# Fitting a minibinder to a plant helical-domain protein

A phenylalanine at the end of a greasy helix marks this binding site, which also takes in other helices and some polar loops. The target is a bifunctional inhibitor/plant lipid transfer protein/seed storage helical domain-containing protein from flowering plants. All structures and binding effects here are computed, not measured.

Target sequence: MAMYFNTNILLLAFFAITGILFSGNNNNNMVVGDDCQGDMQGLVAQCSMYVQKGMPKMNPSQQCCSVIQKADMPCVCQHMTADVEKMIDMDKVIFVAQYCGRPVAPGTTCGSYTVPSPPTIA

Starting binder, 87 residues: PSLKEIITRMFRKHLRAFLRRAGSKIRSLINALKKVKKQEKEAGGANPANFELQKMLIRPMIKEQIKKMRRQLRIKLSAFSLLMSLL

In silico complex, binder last:
């Protein structure tokens, strides 16, 4: 029954809440980079064998490289978990990316993994 | 129609579209897992480690998408409830 309220606070709350409520509708597949599920599915299907632990290092197929070249790698890396990193060989991931023409810059983070800097030339 | 009714109608439309898209993403991953299982059966025991790796990578993706959908839904419902209480 206390009807006192600050109009400025209500306006600020209204704009903040409506932004939260309707976020995502303005990005109806027009903004690339928020959803890379298709890229991750393609990477699993085409590239998983080249990053397996316990296998010799192999040059990736053209099909694998095609997926790597098209994938939103920053988005894929944001979805990497520590469990995934334990299942795959991260050194092979770096090799495959480089072989396919998308070398990973030192200091780049992917999940909890950070690409090591090259040794300083002495 | 009142402002509350208009906002409720707009929110219901938004929520339906959100759930349809989230459901489509989850279905796509389930279909990918089914495809891996079918390929494993057709391979007759060849490359068992790779098929296991693929399944191990896809299953957490399904769990994460469901978790993400539930979190976003909870946020949207809470924000809608708060907005209605301010009107």
């Amino acid at each position: 029954m206390a009807m006192y309220f600050n109009t400025n606070i209500l306006l600020l709350a209204f704009f903040a809440i409506t932004g939260i409520l309707f976020s995502g509708n303005n990005n109806n597949n027009m903004v690339v980079g928020d959803d890379c599920q298709g890229d991750m599915q393609g990477l699993v299907a085409q590239c998983s064998m080249y990053v397996q632990k316990g296998m010799p290092k192999m040059n990736p197929s053209q099909q694998c490289c095609s997926v790597i070249q098209k994938a939103d790698m920053p988005c894929v890396c944001q979805h990497m978990t520590a469990d995934v990193e334990k299942m795959i060989d991260m050194d092979k991931v770096i090799f495959v990316a480089q072989y396919c023409g998308r070398p990973v810059a030192p200091g780049t983070t992917c999940g909890s993994y950070t690409v090591p800097s090259p040794p300083t030339i002495a | 129609p009142s402002l509350k009714e208009i906002i409720t109608r707009m929110f219901r439309k938004h929520l339906r579209a959100f759930l349809r898209r989230a459901g489509s993403k989850i279905r796509s991953l389930i279909n990918a897992l089914k495809k891996v299982k079918k390929q494993e059966k057709e391979a007759g025991g060849a490359n068992p480690a790779n098929f296991e790796l693929q399944k191990m990578l896809i299953r957490p993706m399904i769990k994460e998408q469901i978790k993400k959908m539930r979190r976003q839904l909870r946020i949207k419902l809470s924000a809608f409830s708060l907005l209605m209480s301010l009107l």

Every change is made to the binder, always on the best design so far.

## 1. M10L and A46K

M10, in the binder's first helix, rests on target F22, while A46 sits in a loop with no steady target contact. What do leucine and lysine do here?

The pair is predicted to be neutral and is not kept. L10 only grazes F22, and K46 finds no partner. Binder K25 shifts its salt bridge from target D35 to D34.

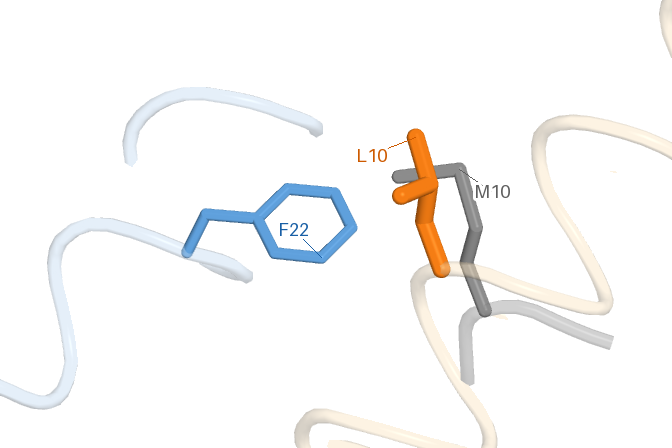
M10L beside target F22, with the old side chain gray, the new one orange and target residues blue. Throughout, dashed lines are the polar contacts of just the one model drawn; the text follows the consensus of the predictions, so the two can differ.

## 2. I58W and Q65S

In the second helix, I58 lies against target V44 and Q65 brushes target Q37. How does enlarging one and shortening the other turn out?

The design comes out far behind in the prediction, with no reliable binding arrangement. Tryptophan may crowd V44, or serine may be too short to reach Q37.

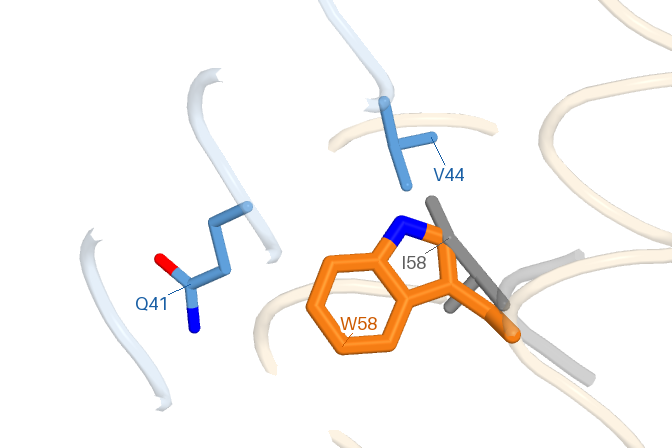
I58W with target Q41 and V44.

## 3. L29F and M56L

L29 leans on target Q37 and Q41, and M56 on target M87. What if both stay hydrophobic but change shape?

The predicted effect is strongly deleterious, and the model cannot place the binder with confidence. A rigid ring or a branched leucine may fit less well than the original.

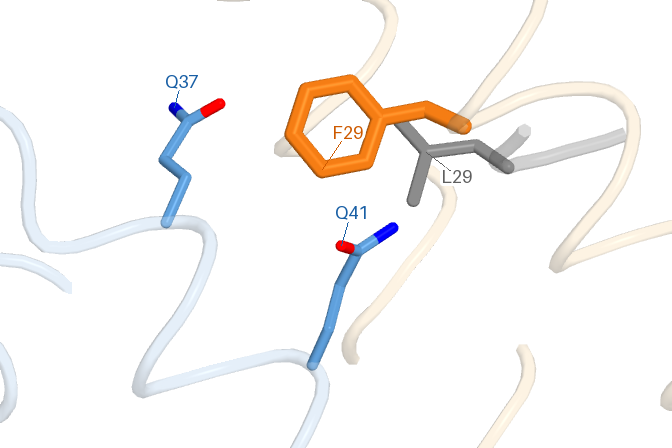
L29F with target Q37 and Q41.

## 4. K25F and L86F

K25 forms a salt bridge with target D35 and a backbone hydrogen bond to target Q37. L86 skims target A13 and I17. How do two phenylalanines fare?

They fall far behind in the prediction, leaving the pose uncertain. Phenylalanine cannot pair with aspartate, a plausible cost, though L86F may contribute.

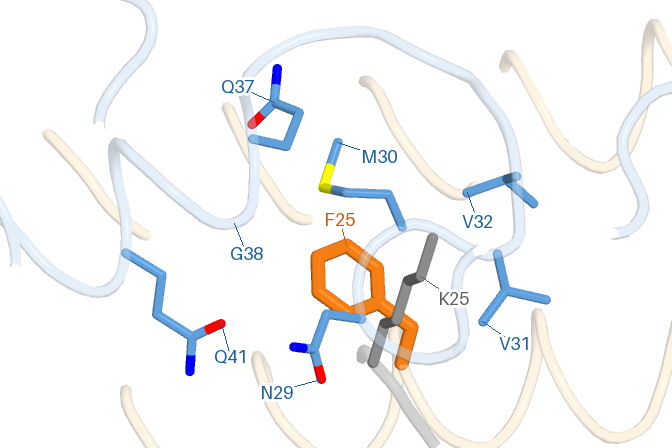
K25F with nearby target residues, including V31, V32, Q37 and Q41.

## 5. K25R and L53E

Arginine keeps the charge that K25 offers target D35. Glutamate adds a charge where L53 nestles against target S48, Q52 and M87. What follows?

This is predicted to be highly deleterious, with no dependable pose. Burying an acid beside methionine is the likelier problem, but arginine is not tested alone.

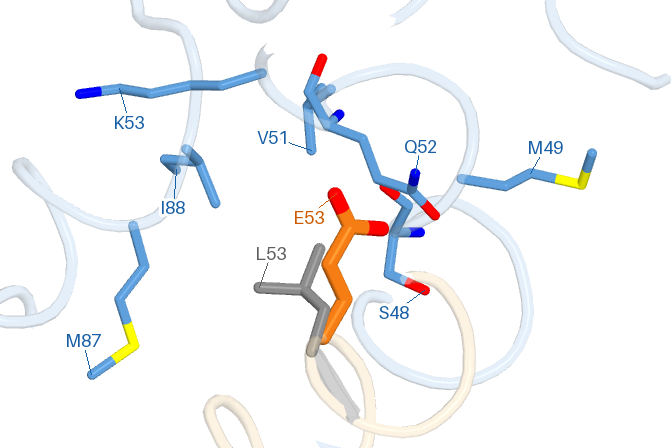
L53E laid onto the earlier design's pose, with target residues including S48, Q52, M87 and I88.

## 6. H14E and N50F

H14 touches target F22 and hydrogen-bonds to target N25 and the L21 backbone. N50 hydrogen-bonds to target S48 and Q52 and touches M49. What happens with an acid and a ring in their places?

The design lands far behind in the prediction. E14 still meets F22, and F50 lies on S48, M49 and Q52, but both positions lose their hydrogen bonds. New contacts from binder Q54 and M56 apparently cannot compensate.

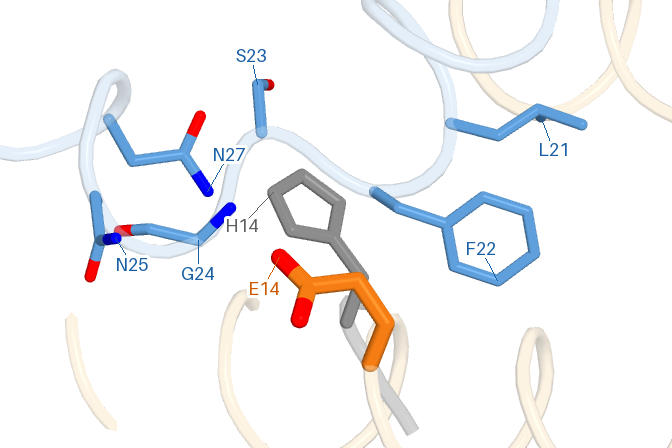
H14E with target residues including L21, F22 and N25.

## 7. F51K and I66T

Neither F51 nor I66, both in the second helix, holds a steady target contact. Does making them polar matter?

The prediction is essentially unchanged, and the starting design stays. The new residues also remain clear of the target, which probably explains the tolerance.

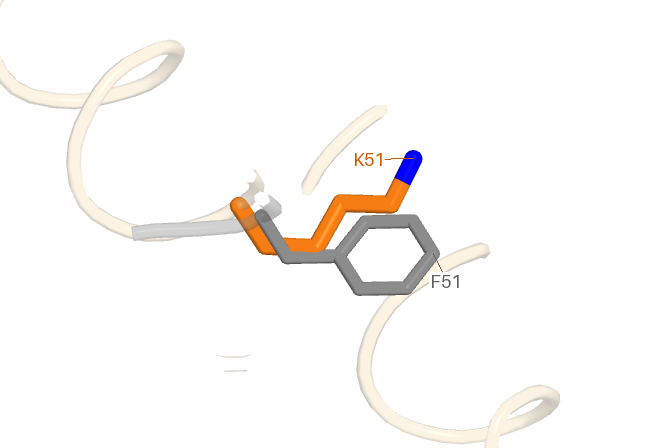
F51K, with no target residue close enough to draw.

## 8. Q54M and L82W

Q54 sits against target V44, and L82 against target I17. What do methionine and tryptophan make of these greasy neighbours?

The pair is predicted to be very deleterious, and no convincing complex emerges. Position 54 may need a polar tip, or tryptophan may be too large at 82.

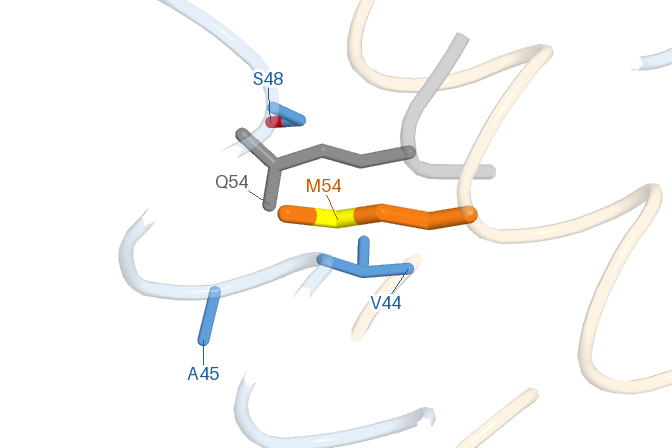
Q54M with target V44, A45 and S48.

## 9. I58V and A79M

I58 covers target V44, and A79 meets target I20. What if the first shrinks and the second grows?

The design trails far behind in the prediction, without a trustworthy pose. Methionine may overfill the space by I20. Alternatively, position 58 may need isoleucine's particular size, since the tryptophan design also fares badly.

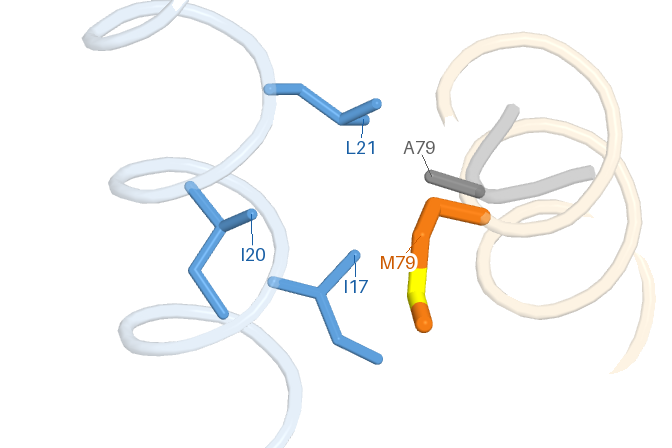
A79M with target I17, I20 and L21.

## 10. K25L and N50S

K25 pairs with target D35, and N50 bonds to target S48 and Q52. How do the shorter leucine and serine perform?

The predicted result is strongly deleterious, with the binder's placement unresolved. Leucine has no charge, and serine may not span asparagine's hydrogen bonds. Either could be responsible.

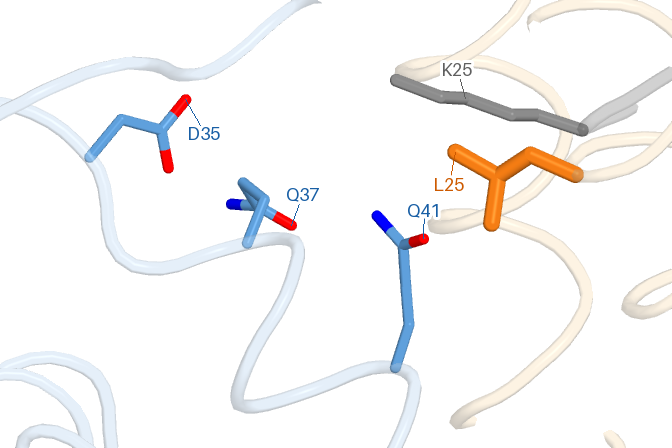
K25L with target D35, Q37 and Q41.

## 11. Q54R and F80Y

Q54 contacts target V44, and F80 contacts target L21. What comes of arginine and tyrosine?

Together they are predicted to be neutral and are not carried forward. R54 reaches S48 as well as V44, while Y80 only skims L21. A small gain and loss may cancel.

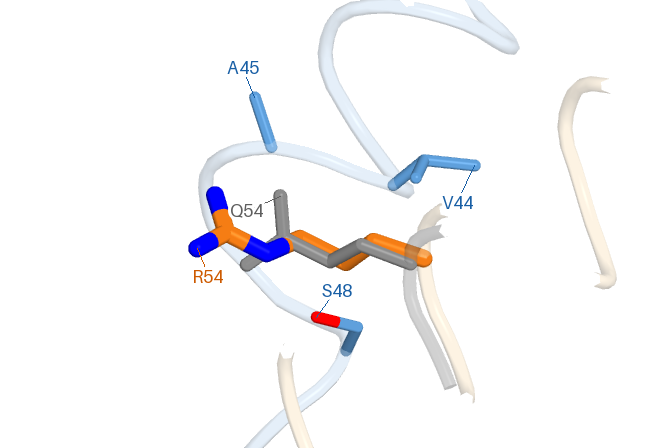
Q54R with target V44, A45 and S48.

## 12. N50F and L83M

N50 bonds to target S48 and Q52, while L83 rests on target F14 and I17. What is the effect of phenylalanine and methionine?

The design comes out far behind in the prediction and has no well-defined pose. Every replacement of N50 has accompanied a large drop, suggesting that its hydrogen bonds matter, although L83M could share the cost.

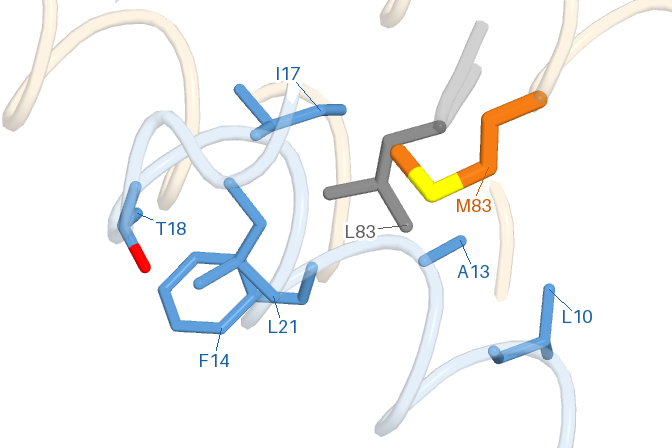
L83M with target residues including F14, I17 and L21.

## 13. A32K and Q65S

A32, in the first helix, just reaches target Q41, and Q65 just reaches target Q37. How do lysine and serine do at these margins?

They are predicted to be highly deleterious, leaving the binding mode in doubt. Such faint original contacts do not explain the drop. Q65S also appears in design 2, but is never tested alone.

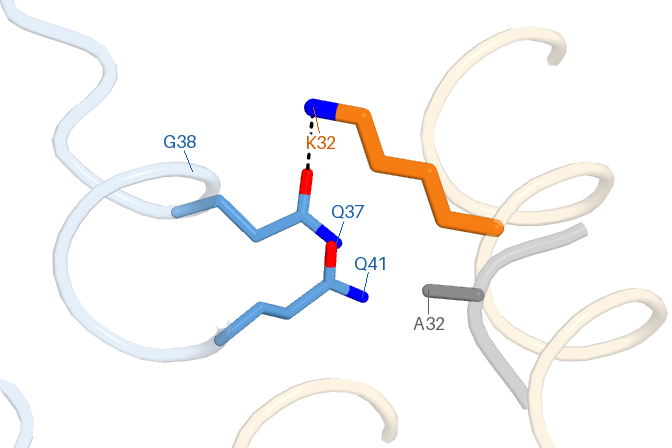
A32K with target Q37, G38 and Q41.

## 14. M10L and A32F

M10 lies on target F22, and A32 grazes target Q41. What happens with leucine and phenylalanine?

This design comes out ahead in the prediction and becomes the best design so far, so both changes are kept. L10 holds the F22 contact, while F32 spreads over target Q41, V44 and A45. Binder N50 and Q54 gain hydrogen bonds involving backbone atoms. Since M10L is part of a neutral pair in design 1, the likelier source of the gain is the ring covering surface that alanine cannot reach.

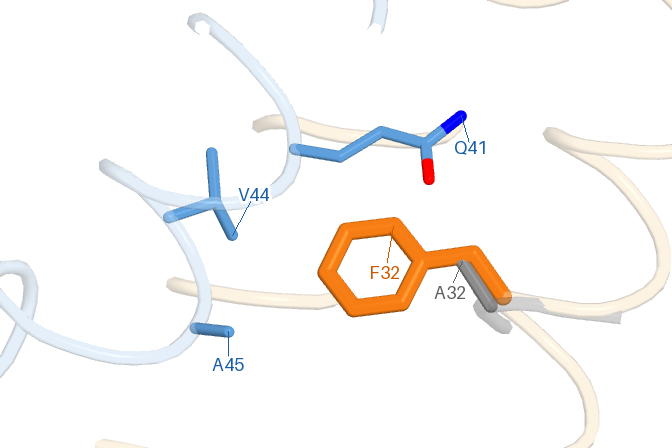
A32F with target Q41, V44 and A45.

## 15. S28N and L29F

S28 hydrogen-bonds to target Q41, and L29 lies across target Q37 and Q41. What if both grow?

The prediction puts this far behind design 14. N28 loses the hydrogen bond and only brushes the two glutamines, while F29 still touches both. The lost bond may matter, as may the ring's bulk, which design 3 shares.

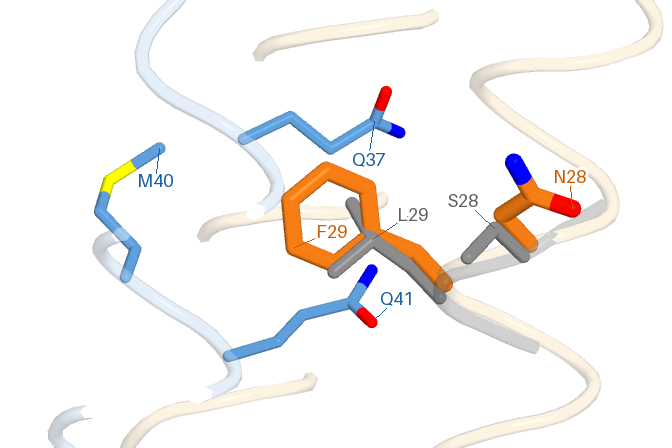
L29F and S28N with target Q37, M40 and Q41.

## 16. P60H and Q65R

P60, within the second helix, has no steady target contact, and Q65 lightly touches target Q37. How do histidine and arginine fare?

The pair is predicted to be beneficial, and both changes join the best design so far. H60 hydrogen-bonds to target T81 and sits against D83, V84 and M87. R65 forms a salt bridge with target D35 and a hydrogen bond to Q37. Both seem to reach partners their predecessors miss, and removing proline may steady the helix. Their contributions cannot be separated.

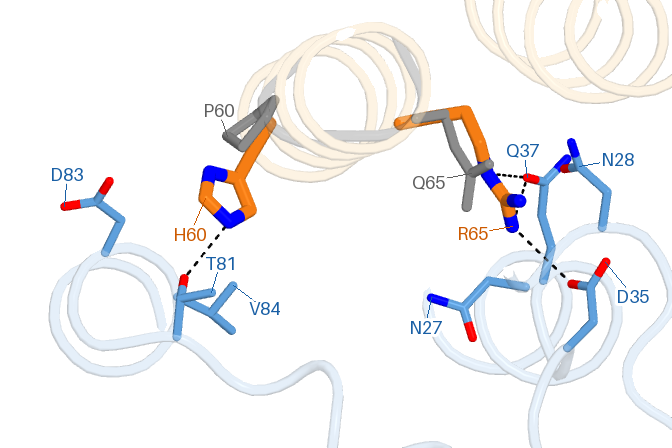
P60H and Q65R with target residues including D35, Q37, T81, D83 and V84.

## 17. F18L and L82F

F18, in the first helix, makes no lasting target contact, while L82 touches target I17. What does exchanging their residue types do?

The predicted effect is neutral, so design 16 stays. L18 remains off the target, and F82 keeps the I17 contact. Binder K76 gains a hydrogen bond to the target's I20 backbone, perhaps offsetting the loss of R65's salt bridge and F80's contact with target L21.

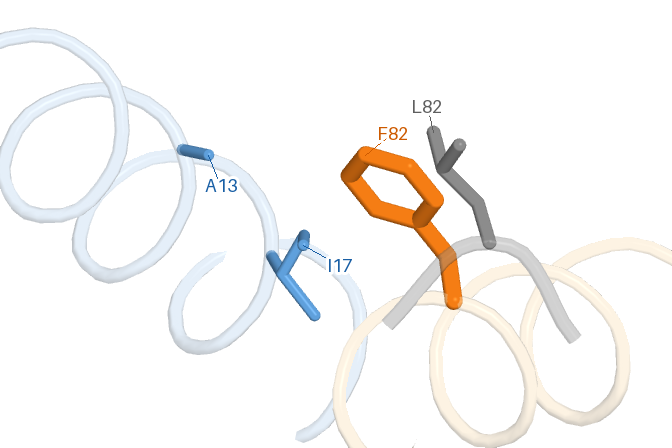
L82F with target A13 and I17.

## What this target wants

Design 16 is the best overall. Carrying M10L, A32F, P60H and Q65R, it comes out far ahead of the start in the prediction, with a confidently modelled interface.

Final binder: PSLKEIITRLFRKHLRAFLRRAGSKIRSLINFLKKVKKQEKEAGGANPANFELQKMLIRHMIKERIKKMRRQLRIKLSAFSLLMSLL

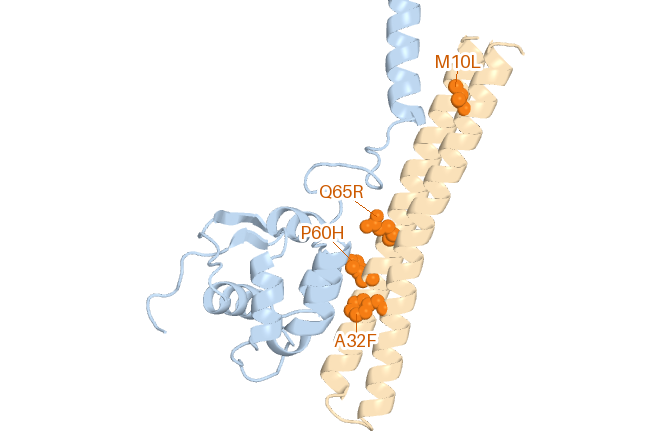
The final complex, with the target pale blue, the binder pale orange and side chains that differ from the start as orange spheres.

The predictions favor hydrophobic cover over the target's greasy helices. Binder L10, F11, A79, F80, L82 and L83 line the stretch from target F14 to F22. Binder L53, M56, L57, I58 and M61 cover target M40, V44, M87 and I88, and an aromatic ring at binder position 32 extends that cover to target Q41 and A45.

They also favor well-placed polar partners. Binder K25 and R65 offer positive charge to target D35, as K63 does to target D83. Binder H14, S28, N50 and H60 hydrogen-bond to target L21, Q41, S48 and T81, respectively.

Because changes come in pairs, the cautions are tentative. The predictions favor keeping binder K25, N50 and I58, and avoiding acids at 14 and 53, phenylalanine at 29, lysine at 32 and serine at 65. Binder positions 18, 46, 51 and 66, which stay off the target, appear more forgiving.